# Mutating a nanobody against phage tail protein E

The target was phage tail protein E from Arsenophonus, possibly a single domain of it.

Target sequence: MKKTSNILTINLEEPISRGETPISQVTLRKPQVGDLRGVQLSPLMQMDIDAMIKVLPRIMTSSLNEQEMRQMSPGDFFNLANELGLFLLPKSVTADFPTP

Starting nanobody, numbered sequentially like the target: EVQLQASGGGFVQPGGSLRLSCAASGAIFSVVIMGWFRQAPGKEREFVSAIRASNSGTHYYADSVKGRFTISRDNSKNTVYLQMNSLRAEDTATYYCAWLAILSLLNVYRYWGQGTQVTVSS

Computed backbone of the complex, before any changes:
């Protein structure tokens, strides 16, 4: 239906250190089932933090490694996890809201 | 428990402007999208505009309002606005704000405000 990509750019309120150049933005694309491989369904459905930490880097255009993920402020992490949650919901649940 | 309060409707001539506001009355956790819908008499409710709660700055508009309406938010006031410019008779409707929150993929909540009437007539 949509002709454009489903890439979201999210600004981090607290940049993550990566050598001398901090990371202040994260991009997320729409996940496919392959991005969920190795993650159990029940924790994912509950938006378990460990499950989200595993999936989020797989859908980033410029991935963060696990250590960088663990350095993220909780607020920034929740913004990313909520965006992933929105990607995973079926349209019947989101009603008439536009979703990616 | 959480209640949305929409305001700013009224009577305006074609070409005029109105600004709608939507504020939440309680603590809101895990909001992901905030938006506006409208319903004219005898028609189904339709999407108008939405903005994501994240720091993406992403916003959406129905084709019928692009270039005329602007959605924005003020995080310090927990409020979403809809600036409506160049209003037309076909914009006449009851406008509703709605917020979507995700606690888990099994606990998704939709909050709706009371409607505010917008009437565009000569």
């Amino acid at each position: 239906m949509k002709k454009t990509s489903n890439i979201l750019t999210i600004n981090l309120e607290e940049p993550i250190s990566r050598g001398e150049t901090p990371i202040s933005q994260v991009t997320l694309r729409k996940p496919q089932v392959g991005d969920l491989r190795g993650v159990q369904l029940s924790p994912l459905m509950q938006m378990d933090i460990d499950a989200m930490i595993k999936v989020l880097p797989r859908i980033m255009t410029s991935s963060l490694n696990e250590q960088e993920m663990r350095q993220m402020s909780p607020g920034d992490f929740f913004n990313l996890a909520n965006e992933l949650g929105l990607f995973l919901l079926p349209k019947s649940v989101t009603a008439d809201f536009p979703t990616p | 428990e959480v209640q949305l309060q929409a305001s700013g409707g009224g009577f305006v001539q074609p070409g005029g402007s109105l600004r709608l506001s939507c504020a939440a009355s309680g603590a809101i956790f895990s909001v992901v999208i905030m938006g506006w819908f409208r319903q004219a008499p005898g028609k189904e409710r339709e999407f108008v505009s939405a903005i994501r709660a994240s720091n993406s700055g992403t916003h959406y508009y129905a084709d019928s309002v692009k270039g005329r309406f602007t959605i924005s938010r003020d995080n310090s006031k927990n409020t979403v606005y809809l600036q409506m410019n160049s209003l037309r008779a076909e914009d006449t409707a009851t406008y509703y704000c709605a917020w979507l929150a995700i606690l888990s993929l099994l606990n998704v909540y939709r909050y709706w405000g009371q409607g505010t009437q917008v009437t565009v007539s000569s």

Every structure and outcome here was computed, and none was measured.

1. Val32Ser/Ser104Asn had a positive predicted effect and became the template. In CDR1, Ser32 hydrogen-bonded to target Asn82, against which valine had only packed, and stayed beside target Leu86. In CDR3, the longer Asn104 reached target Met47 as well as Gln46. Pairing a hydroxyl with an amide plausibly helped, but either mutation could have supplied the gain.

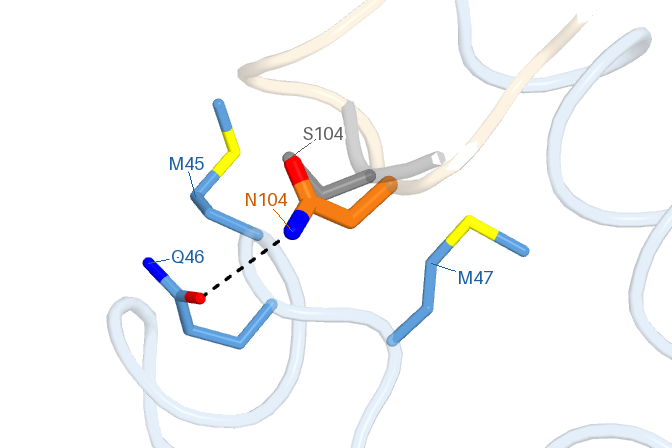
Ser104Asn beside target Met45, Gln46 and Met47, with the old side chain gray, the new one orange and target residues blue. The close-ups each come from a single predicted structure, whose polar contacts are dashed; the text counts only contacts that most of the models share.

2. The calculation favored Ser30Asn/Ala50Thr/Leu106Tyr, and all three mutations were carried forward. Thr50 in CDR2 hydrogen-bonded to the backbone of target Pro98, which alanine's methyl group could not do, and lay against target Phe97. Tyr106 in CDR3 extended leucine's contact with target Met45 to Gln46. Position 30 in CDR1 simply kept its backbone bond to target Asn82, so the other two seemed likelier contributors.

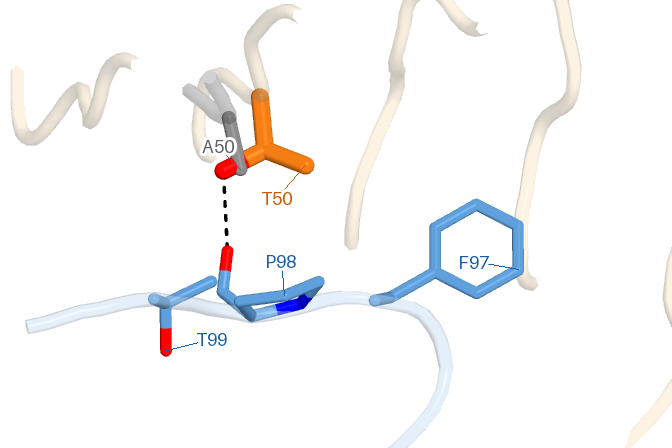
Ala50Thr with target Phe97, Pro98 and Thr99.

3. Asn55Asp/His59Asp, both in CDR2, was predicted to be neutral, so the template stood. Asp55 lost the hydrogen bond to target Glu13 but held target Asn11 backbone to backbone, which may have compensated. Position 59 only grazed target Pro100 with either side chain.

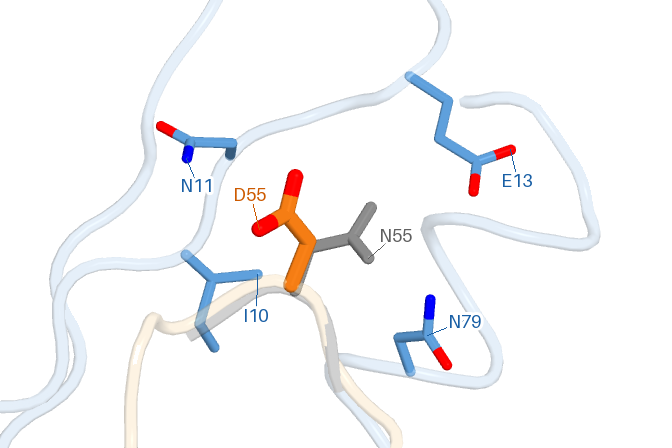
Asn55Asp near target Ile10, Asn11 and Glu13.

4. For Thr50Gly/Ala98Tyr the predicted effect was negative. Glycine gave up the hydrogen bond to target Pro98 and most of the contact with target Phe97. In CDR3, Tyr98 met that same ring, as alanine had, while binder Leu100 lost touch with it. The missing hydroxyl or crowding by tyrosine could have been responsible.

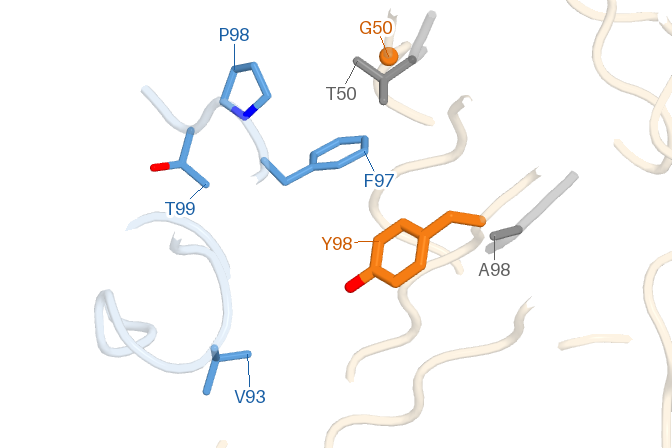
Thr50Gly/Ala98Tyr around target Val93, Phe97 and Pro98.

5. Arg52Lys/Ser54Ala/Arg110Glu was disfavored by the calculation. In CDR2, Lys52 preserved the salt bridge to target Glu83 but not the hydrogen bond to target Thr99, and Ala54 lacked the hydroxyl that had bonded to Glu83. In CDR3, Glu110 replaced a salt bridge to target Asp96 with a nearby like charge. Both acidic sites thus appeared less well matched.

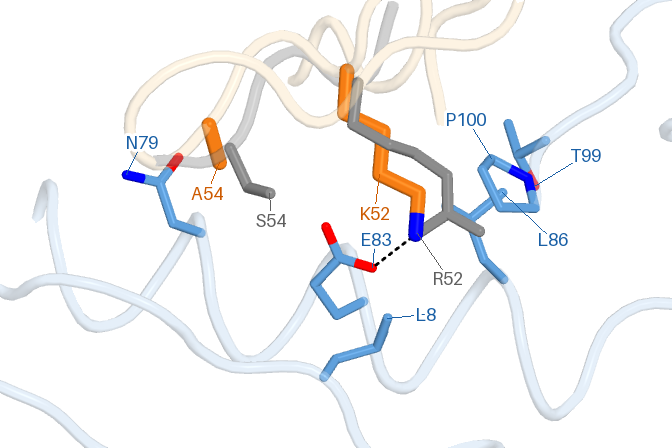
Arg52Lys/Ser54Ala with target Asn79, Glu83, Leu86 and Thr99.

6. Asn30His/Ile102Tyr/Arg110Asn had a strongly negative predicted effect. Tyr102 in CDR3 gained contacts, including hydrogen bonds to target Asn82 and the Leu86 backbone. However, His30 made no lasting contact, and the short, neutral Asn110 lost both the salt bridge to target Asp96 and the bond to the backbone of target Val93. A richer network at one position did not rescue the mutant.

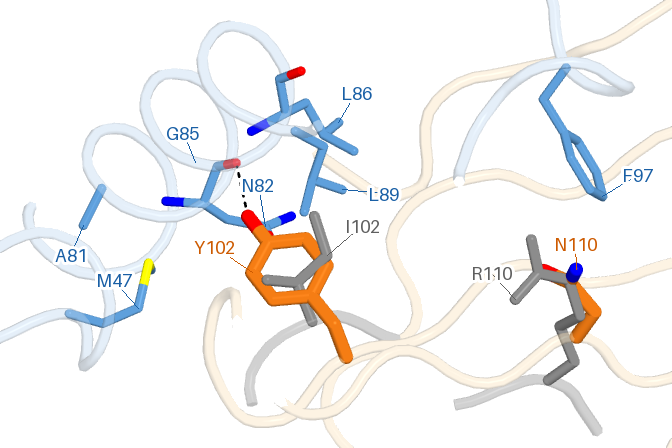
Ile102Tyr/Arg110Asn with target Asn82, Leu86, Leu89 and Phe97.

7. Val31Thr/Thr58Tyr left the prediction essentially unchanged and was not kept. Position 31 in CDR1 remained at the fringe of target Asn82. Tyr58 in CDR2 retained contact with target Pro100 and added packing against target Leu8 and a hydrogen bond to the Ile7 backbone. The contacts did not explain why this brought no gain.

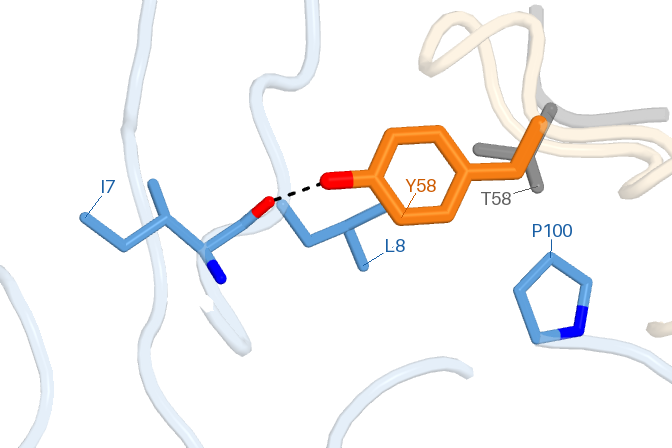
Thr58Tyr beside target Ile7, Leu8 and Pro100.

8. Ile33Leu/Ser56Tyr/Tyr106Phe was heavily disfavored by the calculation. Leu33 in CDR1 still met target Leu86, Phe97 and Thr99, Phe106 kept tyrosine's partners, and Tyr56 in CDR2 reached target Asn11. The losses lay elsewhere: binder Arg52 let go of target Leu86 and its hydrogen bond to Thr99, and binder Tyr60 also left Thr99. Altered branching at 33 or bulk at 56 may have disturbed these neighbors.

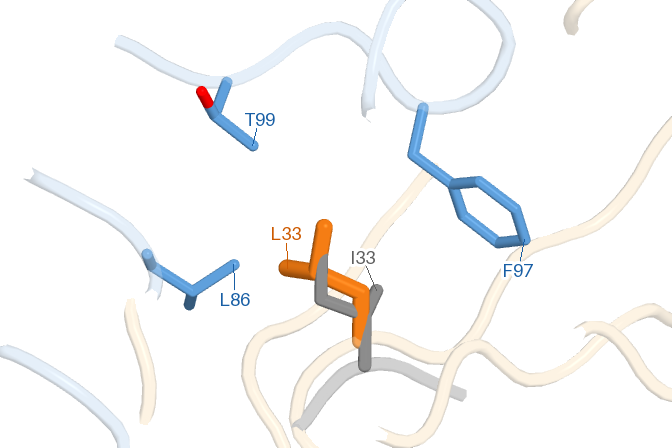
Ile33Leu against target Leu86, Phe97 and Thr99.

9. With Gly57Asp/Tyr109Glu the predicted effect was positive, making this mutant the template. Neither position, in CDR2 and CDR3 respectively, contacted the target consistently before or after. Elsewhere, the binder's Val31 backbone bonded to target Asn82, its Thr50 settled against target Pro98, and its Arg52 bonded to the backbone of target Pro100. The benefit was presumably indirect, perhaps through loop shape or overall charge.

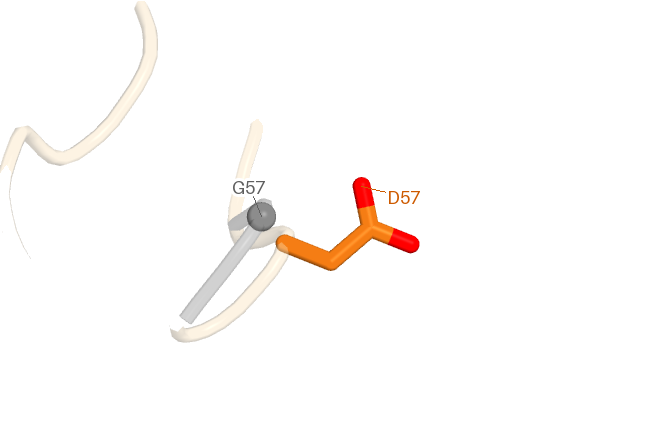
Gly57Asp, with no target residue near enough to draw.

10. Thr50Ala/Asn104Ser, which restored two starting residues, had a large negative predicted effect. Both positions kept their packing partners, but Ala50 could not hydrogen-bond to target Pro98, and binder Arg52 lost its bonds to target Thr99 and Pro100. Together with mutants 2 and 4, this suggested that Thr50 helped position the target's C-terminal tail, although it was never mutated alone.

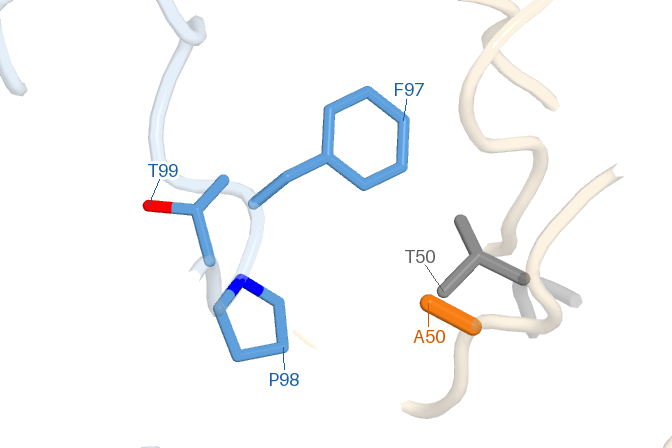
Thr50Ala next to target Phe97, Pro98 and Thr99.

11. Val31Leu/Leu100Ile was disfavored in the prediction. Leu31 kept the backbone bond to target Asn82, and Ile100 in CDR3 lay against target Thr94 and Phe97 just as leucine had. Binder Arg52 lost its bond to target Pro100, but otherwise the contacts offered little explanation.

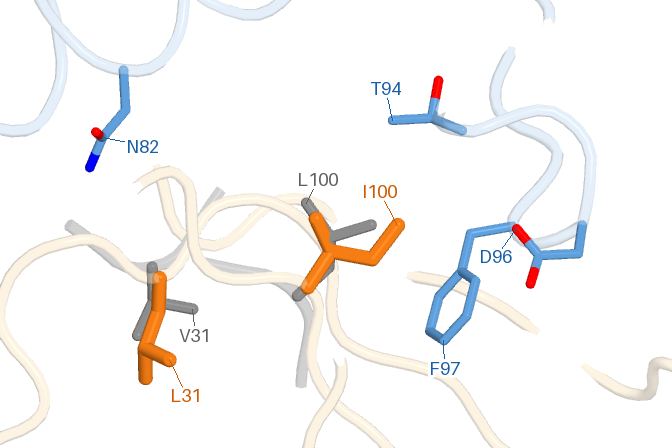
Val31Leu/Leu100Ile with target Asn82, Thr94 and Phe97.

12. For Arg52Tyr/Ser54Phe/Ile102Gly the predicted effect was sharply negative. The two aromatic rings found surfaces to rest on, but target Glu83 was deprived of both its salt bridge and its hydrogen bond from these positions. Gly102 abandoned target Gly85, Leu86 and Leu89. Polar pairing and hydrophobic cover vanished together, so their costs could not be separated.

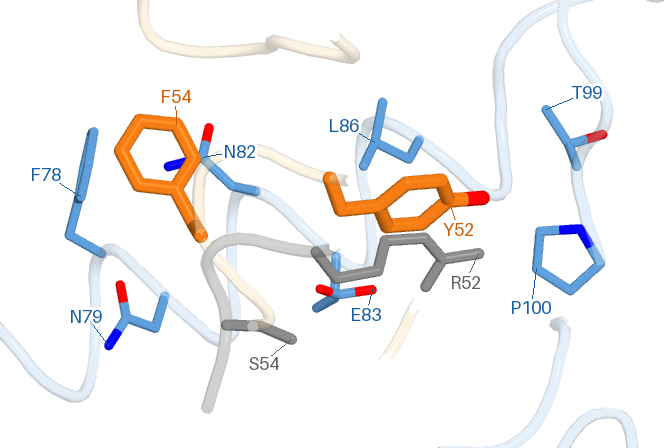
Arg52Tyr/Ser54Phe among target Phe78, Asn82, Glu83 and Leu86.

13. Ser32Val/Leu105Gly/Tyr106Ala was disfavored by the calculation. Gly105 in CDR3 kept the backbone pairing with target Met45 but lost leucine's packing against target Met45, Met47, Gly85, Leu88 and Leu89. Ala106 no longer reached target Met45 or Gln46, while Val32 added contact with target Asn82. Uncovering the hydrophobic patch was the likeliest cost.

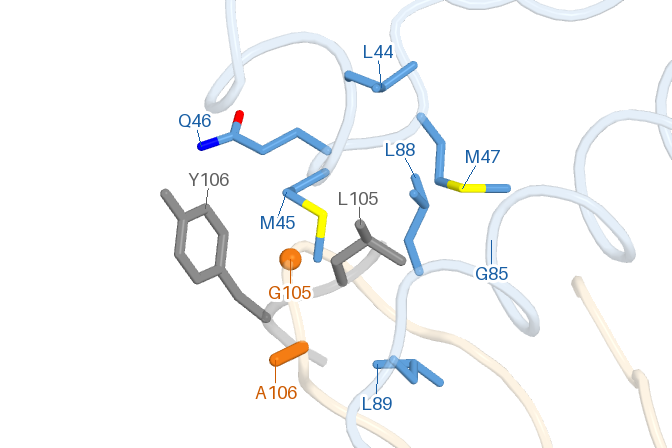
Leu105Gly/Tyr106Ala with target Met45, Gln46, Met47, Leu88 and Leu89.

14. Ser54Gly/Asn104Thr gave a negative predicted effect. Thr104 still touched target Gln46, whereas Gly54 lost the hydrogen bond to target Glu83 and most of the packing there and at target Asn79. As in mutants 5 and 12, removing this hydroxyl accompanied a poorer prediction, suggesting that it mattered.

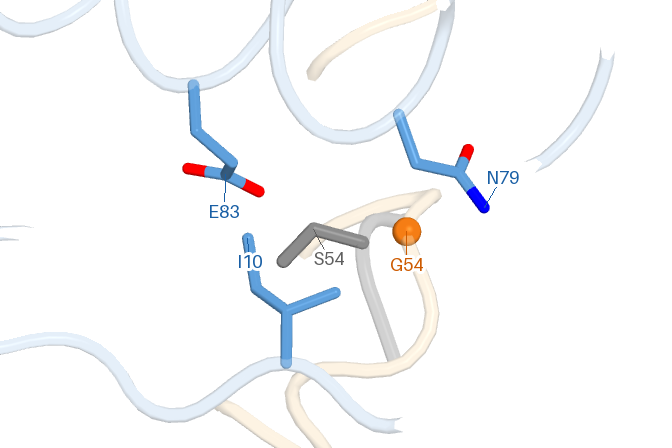
Ser54Gly near target Ile10, Asn79 and Glu83.

15. Asn55Ile/Tyr106Phe was computed to be disfavored. Ile55 exchanged asparagine's hydrogen bonds with target Asn11 for packing against target Ile10 and Glu83, probably a poor trade beside a charged group. Phe106 kept the contacts with target Met45 and Gln46, though a cost from its missing hydroxyl could not be excluded.

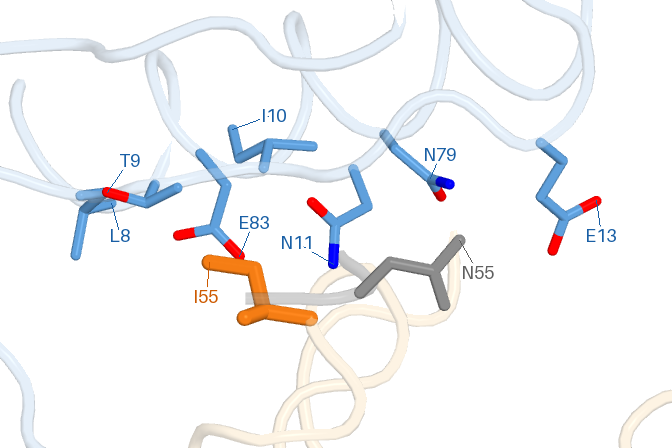
Asn55Ile beside target Ile10, Asn11 and Glu83.

16. The predicted effect of Asn55Leu/Tyr106Leu/Arg110His was negative. Leu55 preserved the backbone pairing with target Asn11, but Leu106 fell short of target Gln46. His110 still bonded to the backbone of target Val93, yet lost the salt bridge to target Asp96 and the packing on Phe97, consistent with a shorter, mostly uncharged side chain.

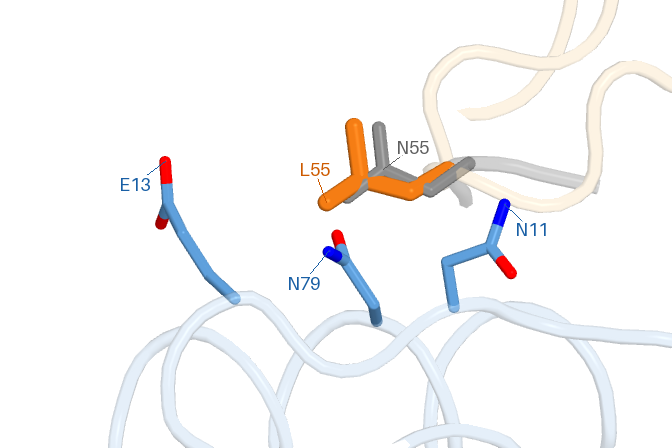
Asn55Leu with target Asn11, Glu13 and Asn79.

The best design was mutant 9, carrying Ser30Asn/Val32Ser/Ala50Thr/Gly57Asp/Ser104Asn/Leu106Tyr/Tyr109Glu. The calculation strongly favored it over the start and modelled its interface with confidence.

Final sequence: EVQLQASGGGFVQPGGSLRLSCAASGAIFNVSIMGWFRQAPGKEREFVSTIRASNSDTHYYADSVKGRFTISRDNSKNTVYLQMNSLRAEDTATYYCAWLAILNLYNVERYWGQGTQVTVSS

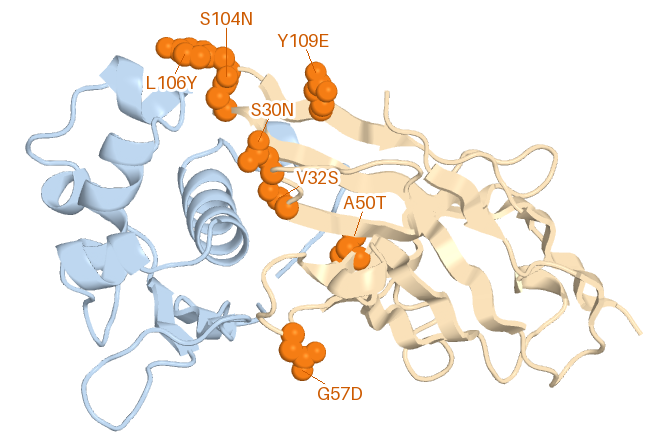
The whole final complex, with the target pale blue, the binder pale orange and side chains that differ from the start as orange spheres.

The predictions favored a binder that covered the target's hydrophobic surfaces and supplied polar partners around them, though every lesson came from combined mutations. Aliphatic Ile102 and Leu105 covered the patch around target Leu89, with Asn104 and aromatic Tyr106 alongside at target Gln46. Binder Ile33, Phe37, Ala98 and Leu100 surrounded target Phe97. Arginines at binder positions 52 and 110 paired with target Glu83 and Asp96, while the small hydroxyl-bearing Thr50 and Ser54 bonded to the target's Pro98 backbone and Glu83, respectively. Binder Asn55 held target Asn11, and aspartate appeared tolerated in its place. The binder's acidic pair at 57 and 109 was favored without direct contact.

The predictions disfavored mutants that replaced either arginine, removed the hydroxyl at 50 or 54, cut 102 or 105 to glycine, or made 55 hydrophobic. Even exchanges of leucine and isoleucine at 33 and 100 occurred in disfavored mutants, and extra aromatic contacts did not make up for lost salt bridges.